Client: The target is the bacterial DNA-binding excisionase Xis: MPEQTPARAPLWTVHDLARYLGVPVNTIYKWRTTGDGPPSLKVGRHVRYREQDVTTWLTTCGNQTHE

My starting design is a 93-residue minibinder: SLAEAARRRRQRRIIRRLKKLLRTLLRVRRKYAGAKLSKKTRRRLRNTIDAIEDLIYLAEEGGIIIEPSDYAFLFSESGKIIAAIKREAAANQ

Modelled complex:
């Protein structure tokens, strides 16, 4: 199976996000209610995460600035 | 296998519990639709409903096996949200 077709970044489920970040799924759910996690998308009734939004959000976590 | 069947039976039971929780939250949302709720409480309710709906889908269609660590927060948070809604509705009416 050749790898010549460009890979498309699939939208992540909450489980994909948890695996990527190394945190439990419950932590993602908590962030959703506190407003602390990466932004999500709704595709129909499904909650998904775009990889770019997650990586952008991570830069804000690592480069916190005083307000 | 028998172990696989037991896991599927447990999963169906968990899904039923999540569906019951979802129905409760939707009923509360409808009952208190006219109440002035804080922005935080509205966000908590919306995001928790969305999460429960998605988890049910992932378990039924997405091939995800639900573990206690996947949903325990949703149950506890739902209870806190309902209490907050009732408190805020009483204070504002």
């Amino acid at each position: 199976m050749p790898e010549q077709t460009p890979a498309r970044a699939p939208l992540w489920t909450v489980h994909d996000l948890a695996r990527y970040l190394g945190v439990p799924v419950n932590t993602i759910y908590k962030w959703r209610t506190t407003g602390d996690g990466p932004p999500s998308l709704k595709v129909g009734r499904h909650v998904r995460y775009r990889e770019q939004d997650v990586t952008t959000w991570l830069t804000t976590c690592g480069n916190q600035t005083h307000e | 296998s028998l172990a696989e069947a037991a896991r599927r039976r447990r999963q169906r039971r968990i899904i039923r519990r999540l569906k019951k929780l979802l129905r409760t939250l939707l009923r509360v949302r409808r009952k208190y639709a006219g109440a002035k709720l804080s922005k935080k409480t509205r966000r908590r309710l919306r995001n928790t409903i969305d999460a429960i709906e998605d988890l049910i889908y992932l378990a039924e269609e997405g091939g995800i096996i639900i573990e206690p660590s996947d949903y325990a927060f949703l149950f506890s948070e739902s209870g806190k949200i309902i209490a907050a809604i009732k408190r805020e509705a009483a204070a504002n009416q």

How does it sit?

Consultant: The complexes are all models, so structures and binding outcomes alike are computed, not measured. On the binder's second helix, Asp50 and Asp54 form salt bridges with target Lys42 and Arg48, while Ala51 rests against target Tyr29. The third helix lies along the target's helical stretch from Val25 to Thr33.

Client: Take binder Tyr57 to Glu. The tyrosine rests against target His46.

Consultant: The modelled interaction gets much weaker, and the mutant has no reliable placement on the target. Lost ring packing or a poorly positioned carboxylate may contribute, but there are no contacts to judge by. The starting design remains the incumbent, our best so far.

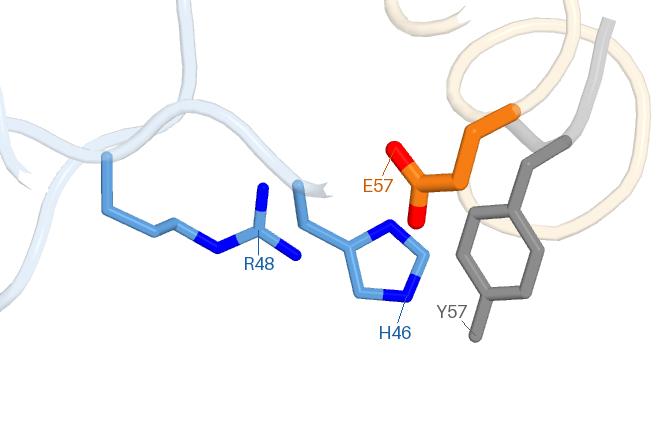
Tyr57 to Glu near target His46 and Arg48, with the old side chain gray, the new one orange and target residues blue. The close-ups each come from a single predicted structure, whose polar contacts are dashed; the discussion ignores those that don't recur across predictions.

Client: What about Asn47 to Leu, Asp50 to Glu and Ala51 to Asn? The originals contact target Arg32, Lys42 and Tyr29, respectively.

Consultant: This is a far better predicted binder and becomes the incumbent. Leu47 lies against target Arg32 and Thr33, Glu50 bridges to Arg32 as well as Lys42, and Asn51 hydrogen-bonds to Arg32 and the Tyr29 backbone. Binder Asp54 and Leu55 also gain hydrogen bonds to target Tyr29, though Asp54 loses its salt bridge. The richer polar network probably helps, but this mutant cannot divide the credit.

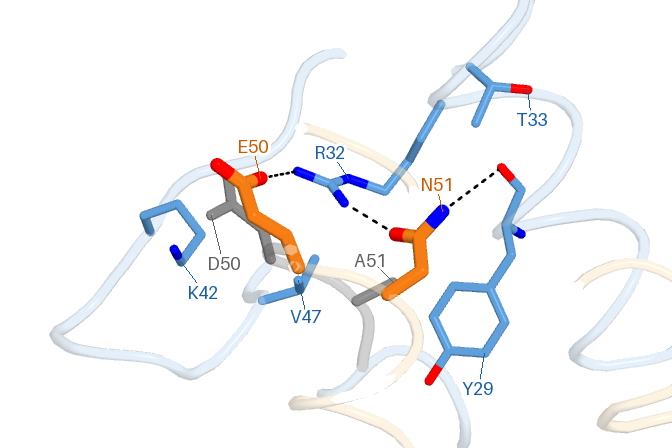
Asp50 to Glu and Ala51 to Asn, with target Tyr29, Arg32 and Lys42.

Client: Binder Asp70 touches target Val25. How does Asp70 to Leu fare?

Consultant: It is a poorer predicted binder, so Asp70 stays. Leucine settles against target Asn26 and Tyr29, while binder Phe73 loses its backbone hydrogen bond to Asn26 and its packing with Tyr29. The added hydrophobic contact seems to come at a neighbour's expense.

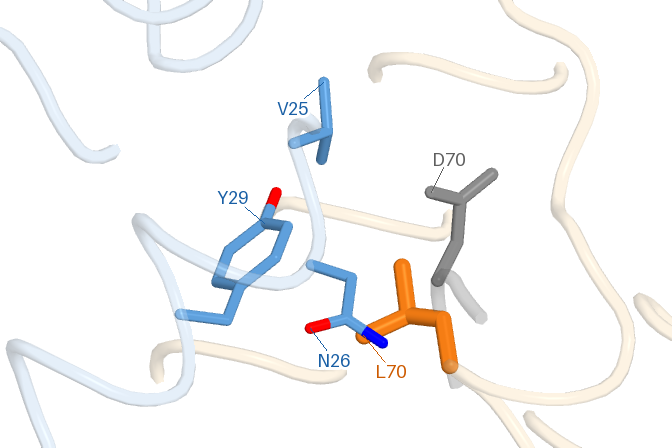
Asp70 to Leu beside target Val25, Asn26 and Tyr29, with the old binder overlaid on the new pose.

Client: And Glu50 to Lys with Ser69 to Asp? Glu50 pairs with target Arg32 and Lys42, and Ser69 has a backbone hydrogen bond to target Asn26.

Consultant: Predicted binding falls sharply, with no dependable complex, and neither edit is kept. Lysine facing positive side chains suggests repulsion, although Asp69 may share the blame.

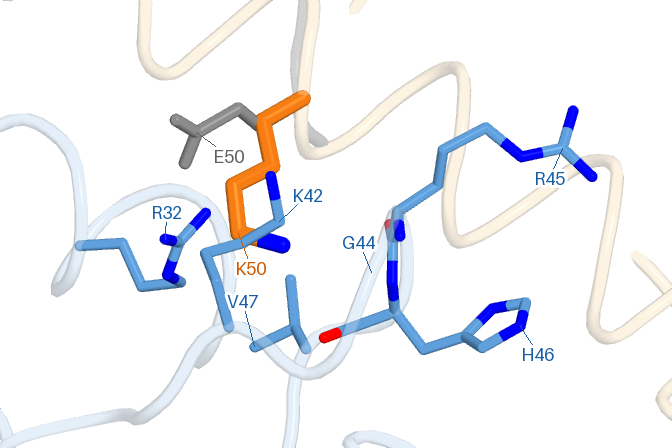
Glu50 to Lys, overlaid on the incumbent's pose near target Arg32 and Lys42.

Client: Suppose we make Tyr57 to Asp, replacing the ring beside target His46.

Consultant: The modelled interaction gets stronger, giving a new incumbent. Asp57 still touches His46 and adds a salt bridge to target Arg45, which binder Glu53 now contacts too. Charge alone cannot explain this, given the glutamate result. The shorter acid may fit better, though glutamate was judged in a different background, the starting design.

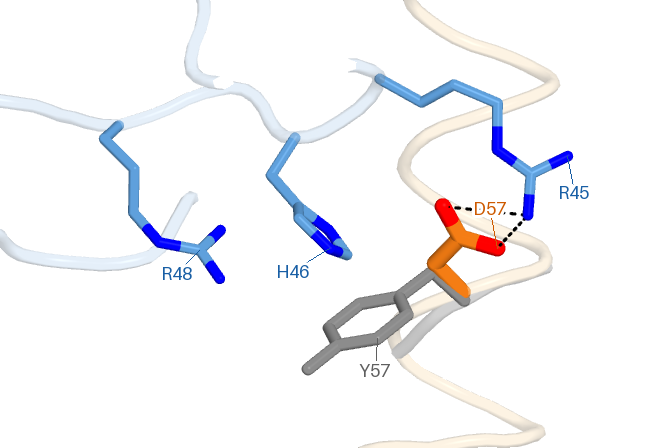
Tyr57 to Asp, with target Arg45, His46 and Arg48.

Client: Consider Asn51 to Trp, Ile64 to Ser and Ser69 to Gln. Asn51 bonds to target Tyr29 and Arg32, Ile64 meets target His15, and Ser69 grazes target Pro24 and Asn26.

Consultant: That makes a much poorer predicted binder, and the incumbent stands. Trp51 spreads across target Val14, Val25, Ile28, Tyr29 and Arg32, Ser64 still meets His15, and Gln69 only brushes Asn26. Hydrogen bonds to Tyr29 from binder positions 51, 54 and 55 disappear. Bulk probably disrupts that network, though the tryptophan's effect is not isolated.

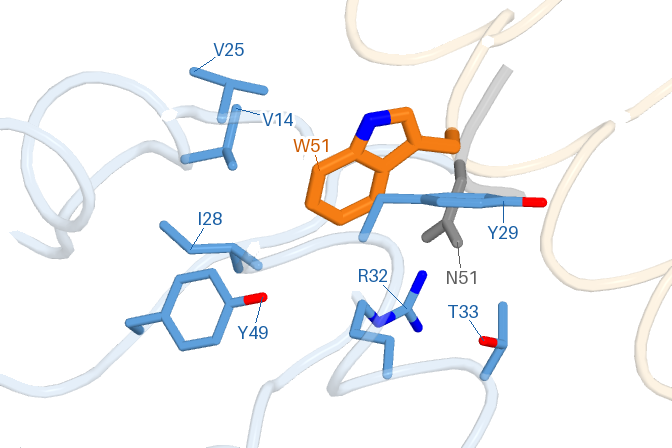
Asn51 to Trp among target Val14, Val25, Ile28, Tyr29 and Arg32.

Client: What of Glu50 to Asp, Asp54 to Tyr and Phe73 to Asn? On the target, Glu50 pairs with Arg32 and Lys42, Asp54 bonds to Tyr29 and the Val47 backbone, and Phe73 covers Asn26, Tyr29, Kens30 and Thr33.

Consultant: The modelled interaction is far weaker, so all are dropped. No trustworthy arrangement emerges. Shorter reach at 50, crowding at 54 and lost aromatic surface at 73 are each plausible causes.

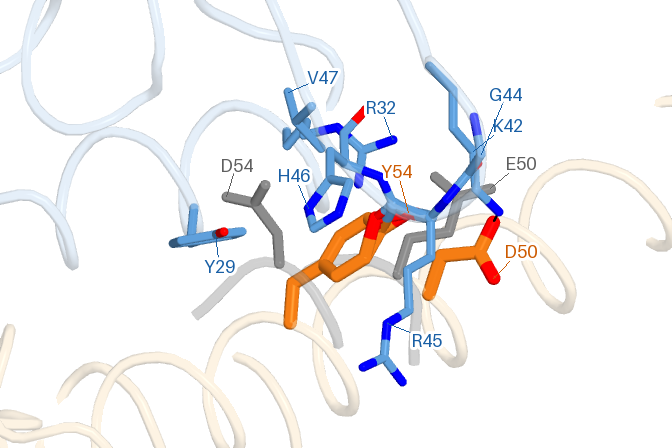
Asp54 to Tyr and Glu50 to Asp, with target Tyr29, Arg32, Lys42 and Val47.

Client: How about Leu55 to Ile with Glu61 to Arg? Leu55 has packing and a backbone hydrogen bond with target Tyr29, and Glu61 skims target His46.

Consultant: Predicted binding weakens, and the incumbent holds. Those contacts persist and binder Asp70 gains a hydrogen bond to target Asn26, but Asp57 loses its bridge to target Arg45. Arg61 might compete for that nearby acid, or the branched isoleucine might shift the helix.

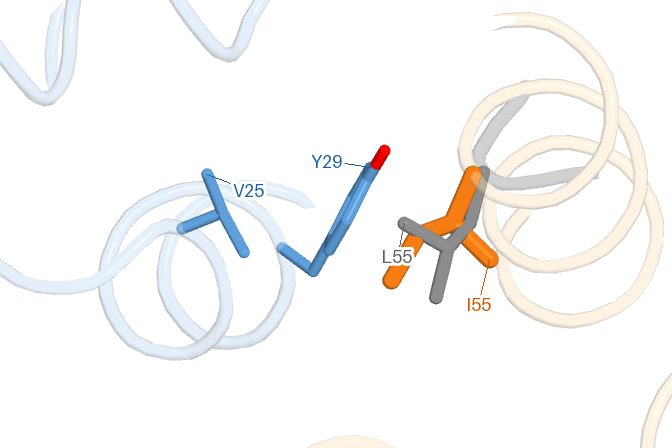
Leu55 to Ile beside target Val25 and Tyr29.

Client: What does Phe73 to Tyr do? The ring covers target Asn26, Tyr29, Lys30 and Thr33.

Consultant: The modelled interaction is essentially unchanged, so the incumbent stays. Tyrosine keeps most of the packing, giving up Thr33 and a backbone hydrogen bond to Asn26. Either ring appears to serve.

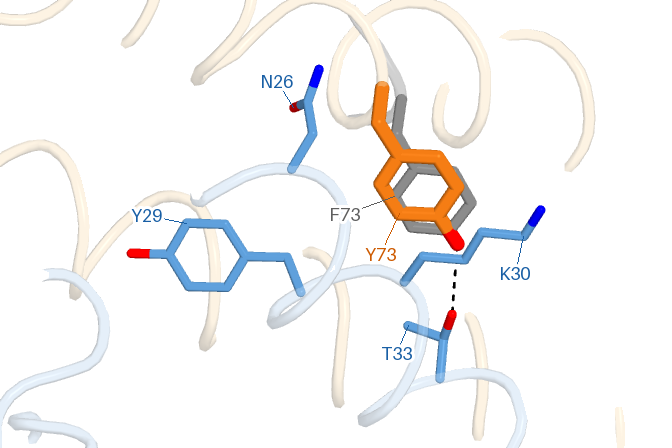
Phe73 to Tyr, with target Asn26, Tyr29, Lys30 and Thr33.

Client: Take Asp54 to Glu, Asp57 to Arg and Leu58 to Asp. Asp54 bonds to target Tyr29 and Val47, Asp57 meets target Arg45 and His46, and Leu58 touches target Thr13.

Consultant: This mutant is a far poorer predicted binder and is set aside. It finds no convincing position. Arg57 would likely repel Arg45, while the other edits could disturb hydrogen bonding and nonpolar packing.

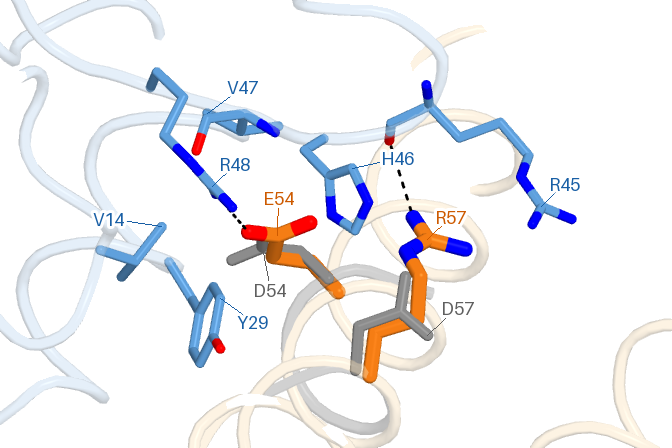
Asp54 to Glu and Asp57 to Arg near target Tyr29, Arg45, His46 and Val47.

Client: And Phe73 to Tyr together with Ile81 to Val? Phe73 lies on the target helix around Tyr29, while Ile81 has no lasting target contact.

Consultant: Together they give a better predicted binder, and both enter the incumbent. Tyr73 covers target Asn26, Tyr29 and Lys30, and binder Ser69 and Asp70 gain hydrogen bonds to Asn26. Since tyrosine alone is neutral, Val81 seems to matter, at least in this pairing. It makes no steady contact either, so its effect is presumably indirect.

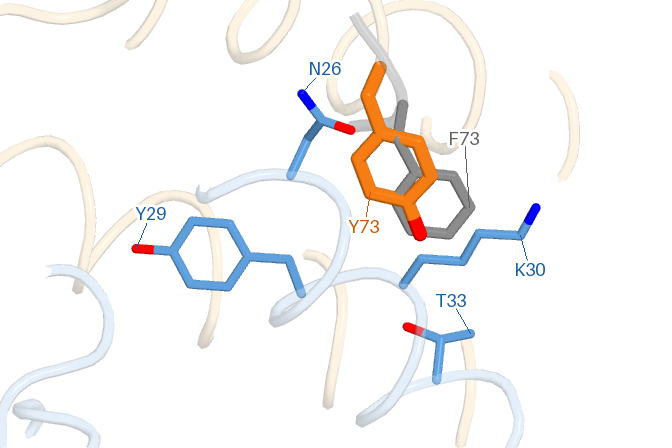
Phe73 to Tyr against target Asn26, Tyr29, Lys30 and Thr33.

Client: What happens with Asp70 to Met and Tyr73 to Lys? Asp70 touches target Val25 and bonds to Asn26, and Tyr73 covers the patch you just described.

Consultant: The modelled interaction gets weaker, and neither is carried forward. Both new residues touch target Asn26, and Met70 has a backbone hydrogen bond to it, but position 73 loses target Tyr29 and Lys30. Flexible chains probably substitute poorly for a ring and a short polar group.

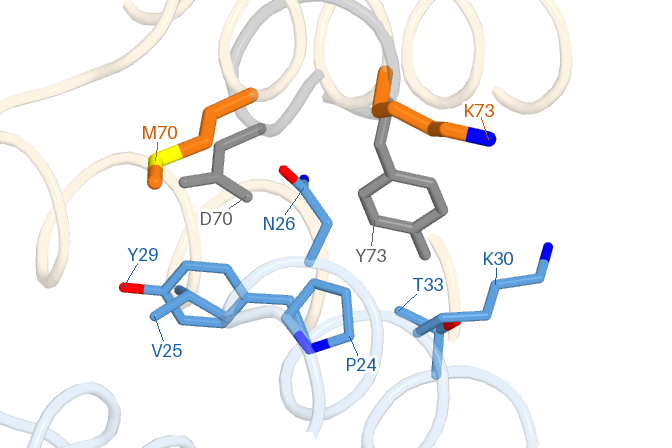
Asp70 to Met and Tyr73 to Lys, with target Val25, Asn26, Tyr29 and Lys30.

Client: And Asp54 to Glu alone? The aspartate hydrogen-bonds to target Tyr29 and the Val47 backbone.

Consultant: Predicted binding is much weaker, so Asp54 stays. Glutamate keeps the Val47 bond, reaches target Val14 and even bridges to target Arg48, but loses the hydrogen bond to Tyr29. Binder Glu53 and Glu61 also lose contacts with target Arg45 and His46. With charge unchanged, the likely problem is length: an extra methylene can misplace a carboxylate.

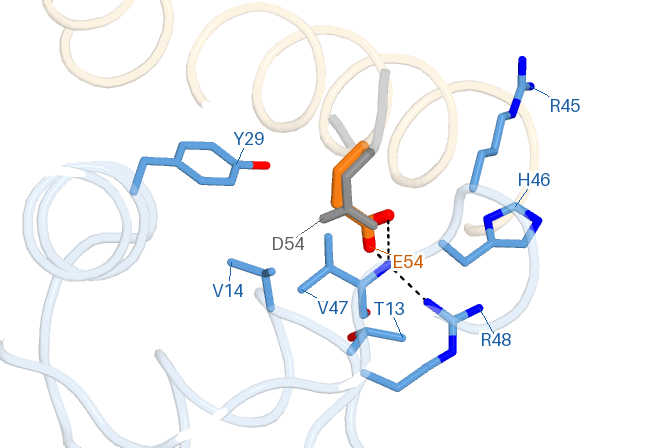
Asp54 to Glu among target Val14, Tyr29, Val47 and Arg48.

Client: Consider Glu50 to Arg with Asp54 to Lys. Glu50 pairs with target Arg32 and Lys42, and Asp54 links target Tyr29 and Val47.

Consultant: A much poorer predicted binder results, leaving the incumbent in place. The model settles on no credible complex. Reversing these charges probably removes their bonds and adds repulsion from a basic surface.

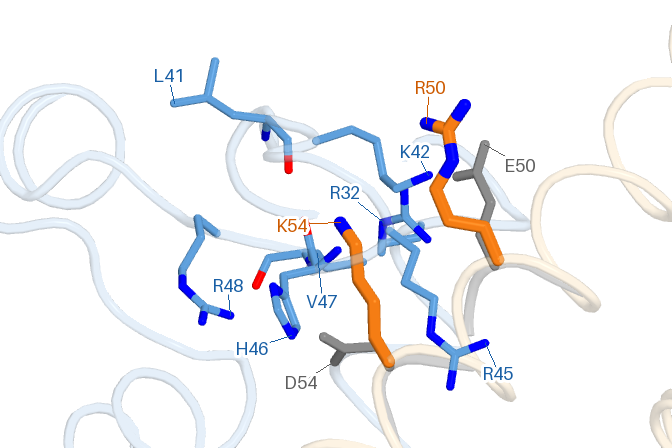
Asp54 to Lys and Glu50 to Arg, overlaid on the incumbent's pose near target Arg32, Lys42 and Val47.

Client: How about Asp54 to Ser with Glu77 to Ala? Asp54 has those same bonds, and Glu77 only brushes target Thr33.

Consultant: The modelled interaction weakens greatly, and both are discarded. Ser54 still bonds to target Tyr29 but loses Val47, while Ala77 makes no stable contact. Serine may be too short to span both partners, although the alanine could contribute.

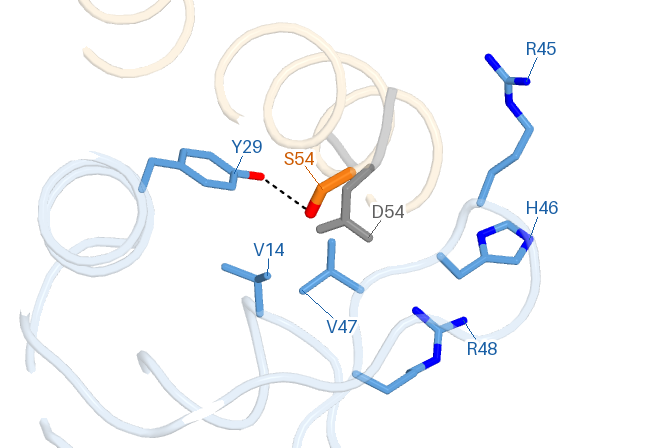
Asp54 to Ser, with target Tyr29, Val47 and Arg48.

Client: What about Glu50 to Arg, Asp54 to Lys and Glu61 to Arg? Glu50 and Asp54 hold the same partners as before, and Glu61 now hydrogen-bonds to target His46.

Consultant: This is a far poorer predicted binder than the incumbent, which stays. Its placement is unresolved, as with the double reversal. Positive charge facing a positive patch is again the likely cause.

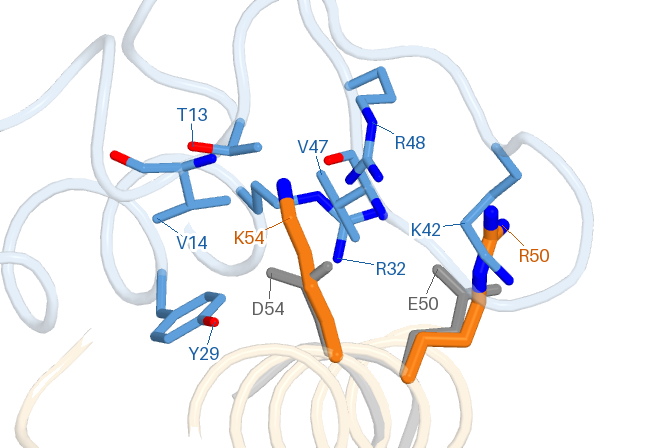
Asp54 to Lys and Glu50 to Arg, overlaid on the incumbent's pose beside target Tyr29, Arg32, Lys42 and Arg48.

Client: And Asn51 to Ala? The asparagine bonds to target Arg32 and the Tyr29 backbone.

Consultant: The modelled interaction gets weaker, so Asn51 is retained. Alanine still rests on Tyr29, but its methyl group cannot make those hydrogen bonds. This reversion isolates position 51 and suggests that its polar contacts help in their own right.

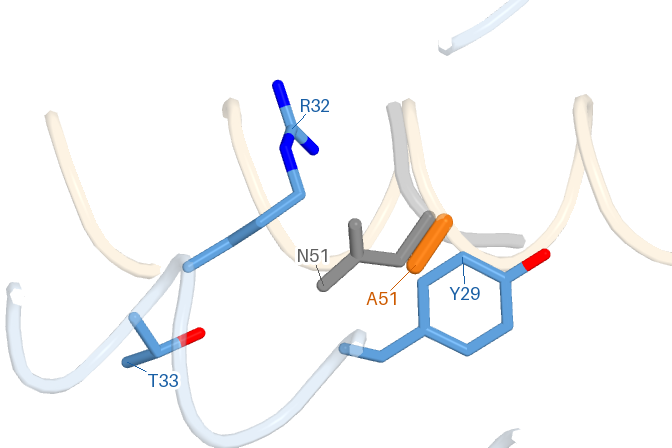
Asn51 to Ala beside target Tyr29, Arg32 and Thr33.

Client: Which design is best overall?

Consultant: The incumbent as it now stands: SLAEAARRRRQRRIIRRLKKLLRTLLRVRRKYAGAKLSKKTRRRLRLTIENIEDLIDLAEEGGIIIEPSDYAYLFSESGKVIAAIKREAAANQ

It carries Asn47 to Leu, Asp50 to Glu, Ala51 to Asn, Tyr57 to Asp, Phe73 to Tyr and Ile81 to Val. It is a far better predicted binder than the start, with a confidently modelled interface.

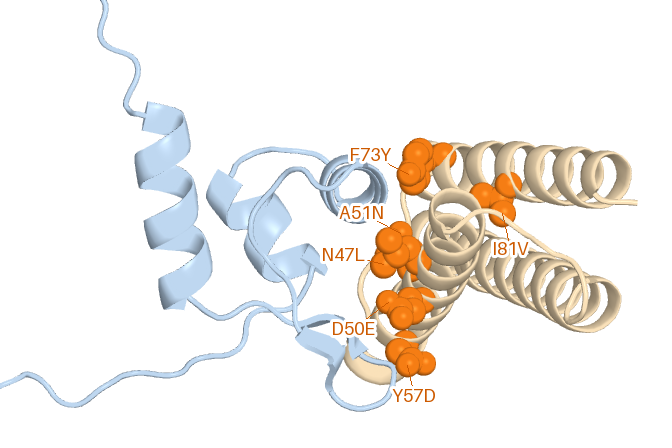
The whole final complex, with the target pale blue, the binder pale orange and side chains that differ from the start as orange spheres.

Client: So what does this target want from a binder?

Consultant: The predictions favor an acidic face on the second helix, with carefully matched side-chain lengths. Asp54 links target Tyr29 to the Val47 backbone, and even glutamate substitutes badly. Glu50 reaches target Arg32 and Lys42, Asp57 pairs with target Arg45, and a small amide at 51 bonds to target Tyr29 and Arg32. On the third helix, they favor an aromatic ring at 73 and aspartate at 70, beside target Asn26. Binder Leu47 and Val81 belong to favored combinations, though neither is assessed alone.

The things to avoid are positive charges facing the basic patch and, probably, bulk at 51 or 54. Extra packing seems a poor trade when it costs the hydrogen bonds around target Tyr29.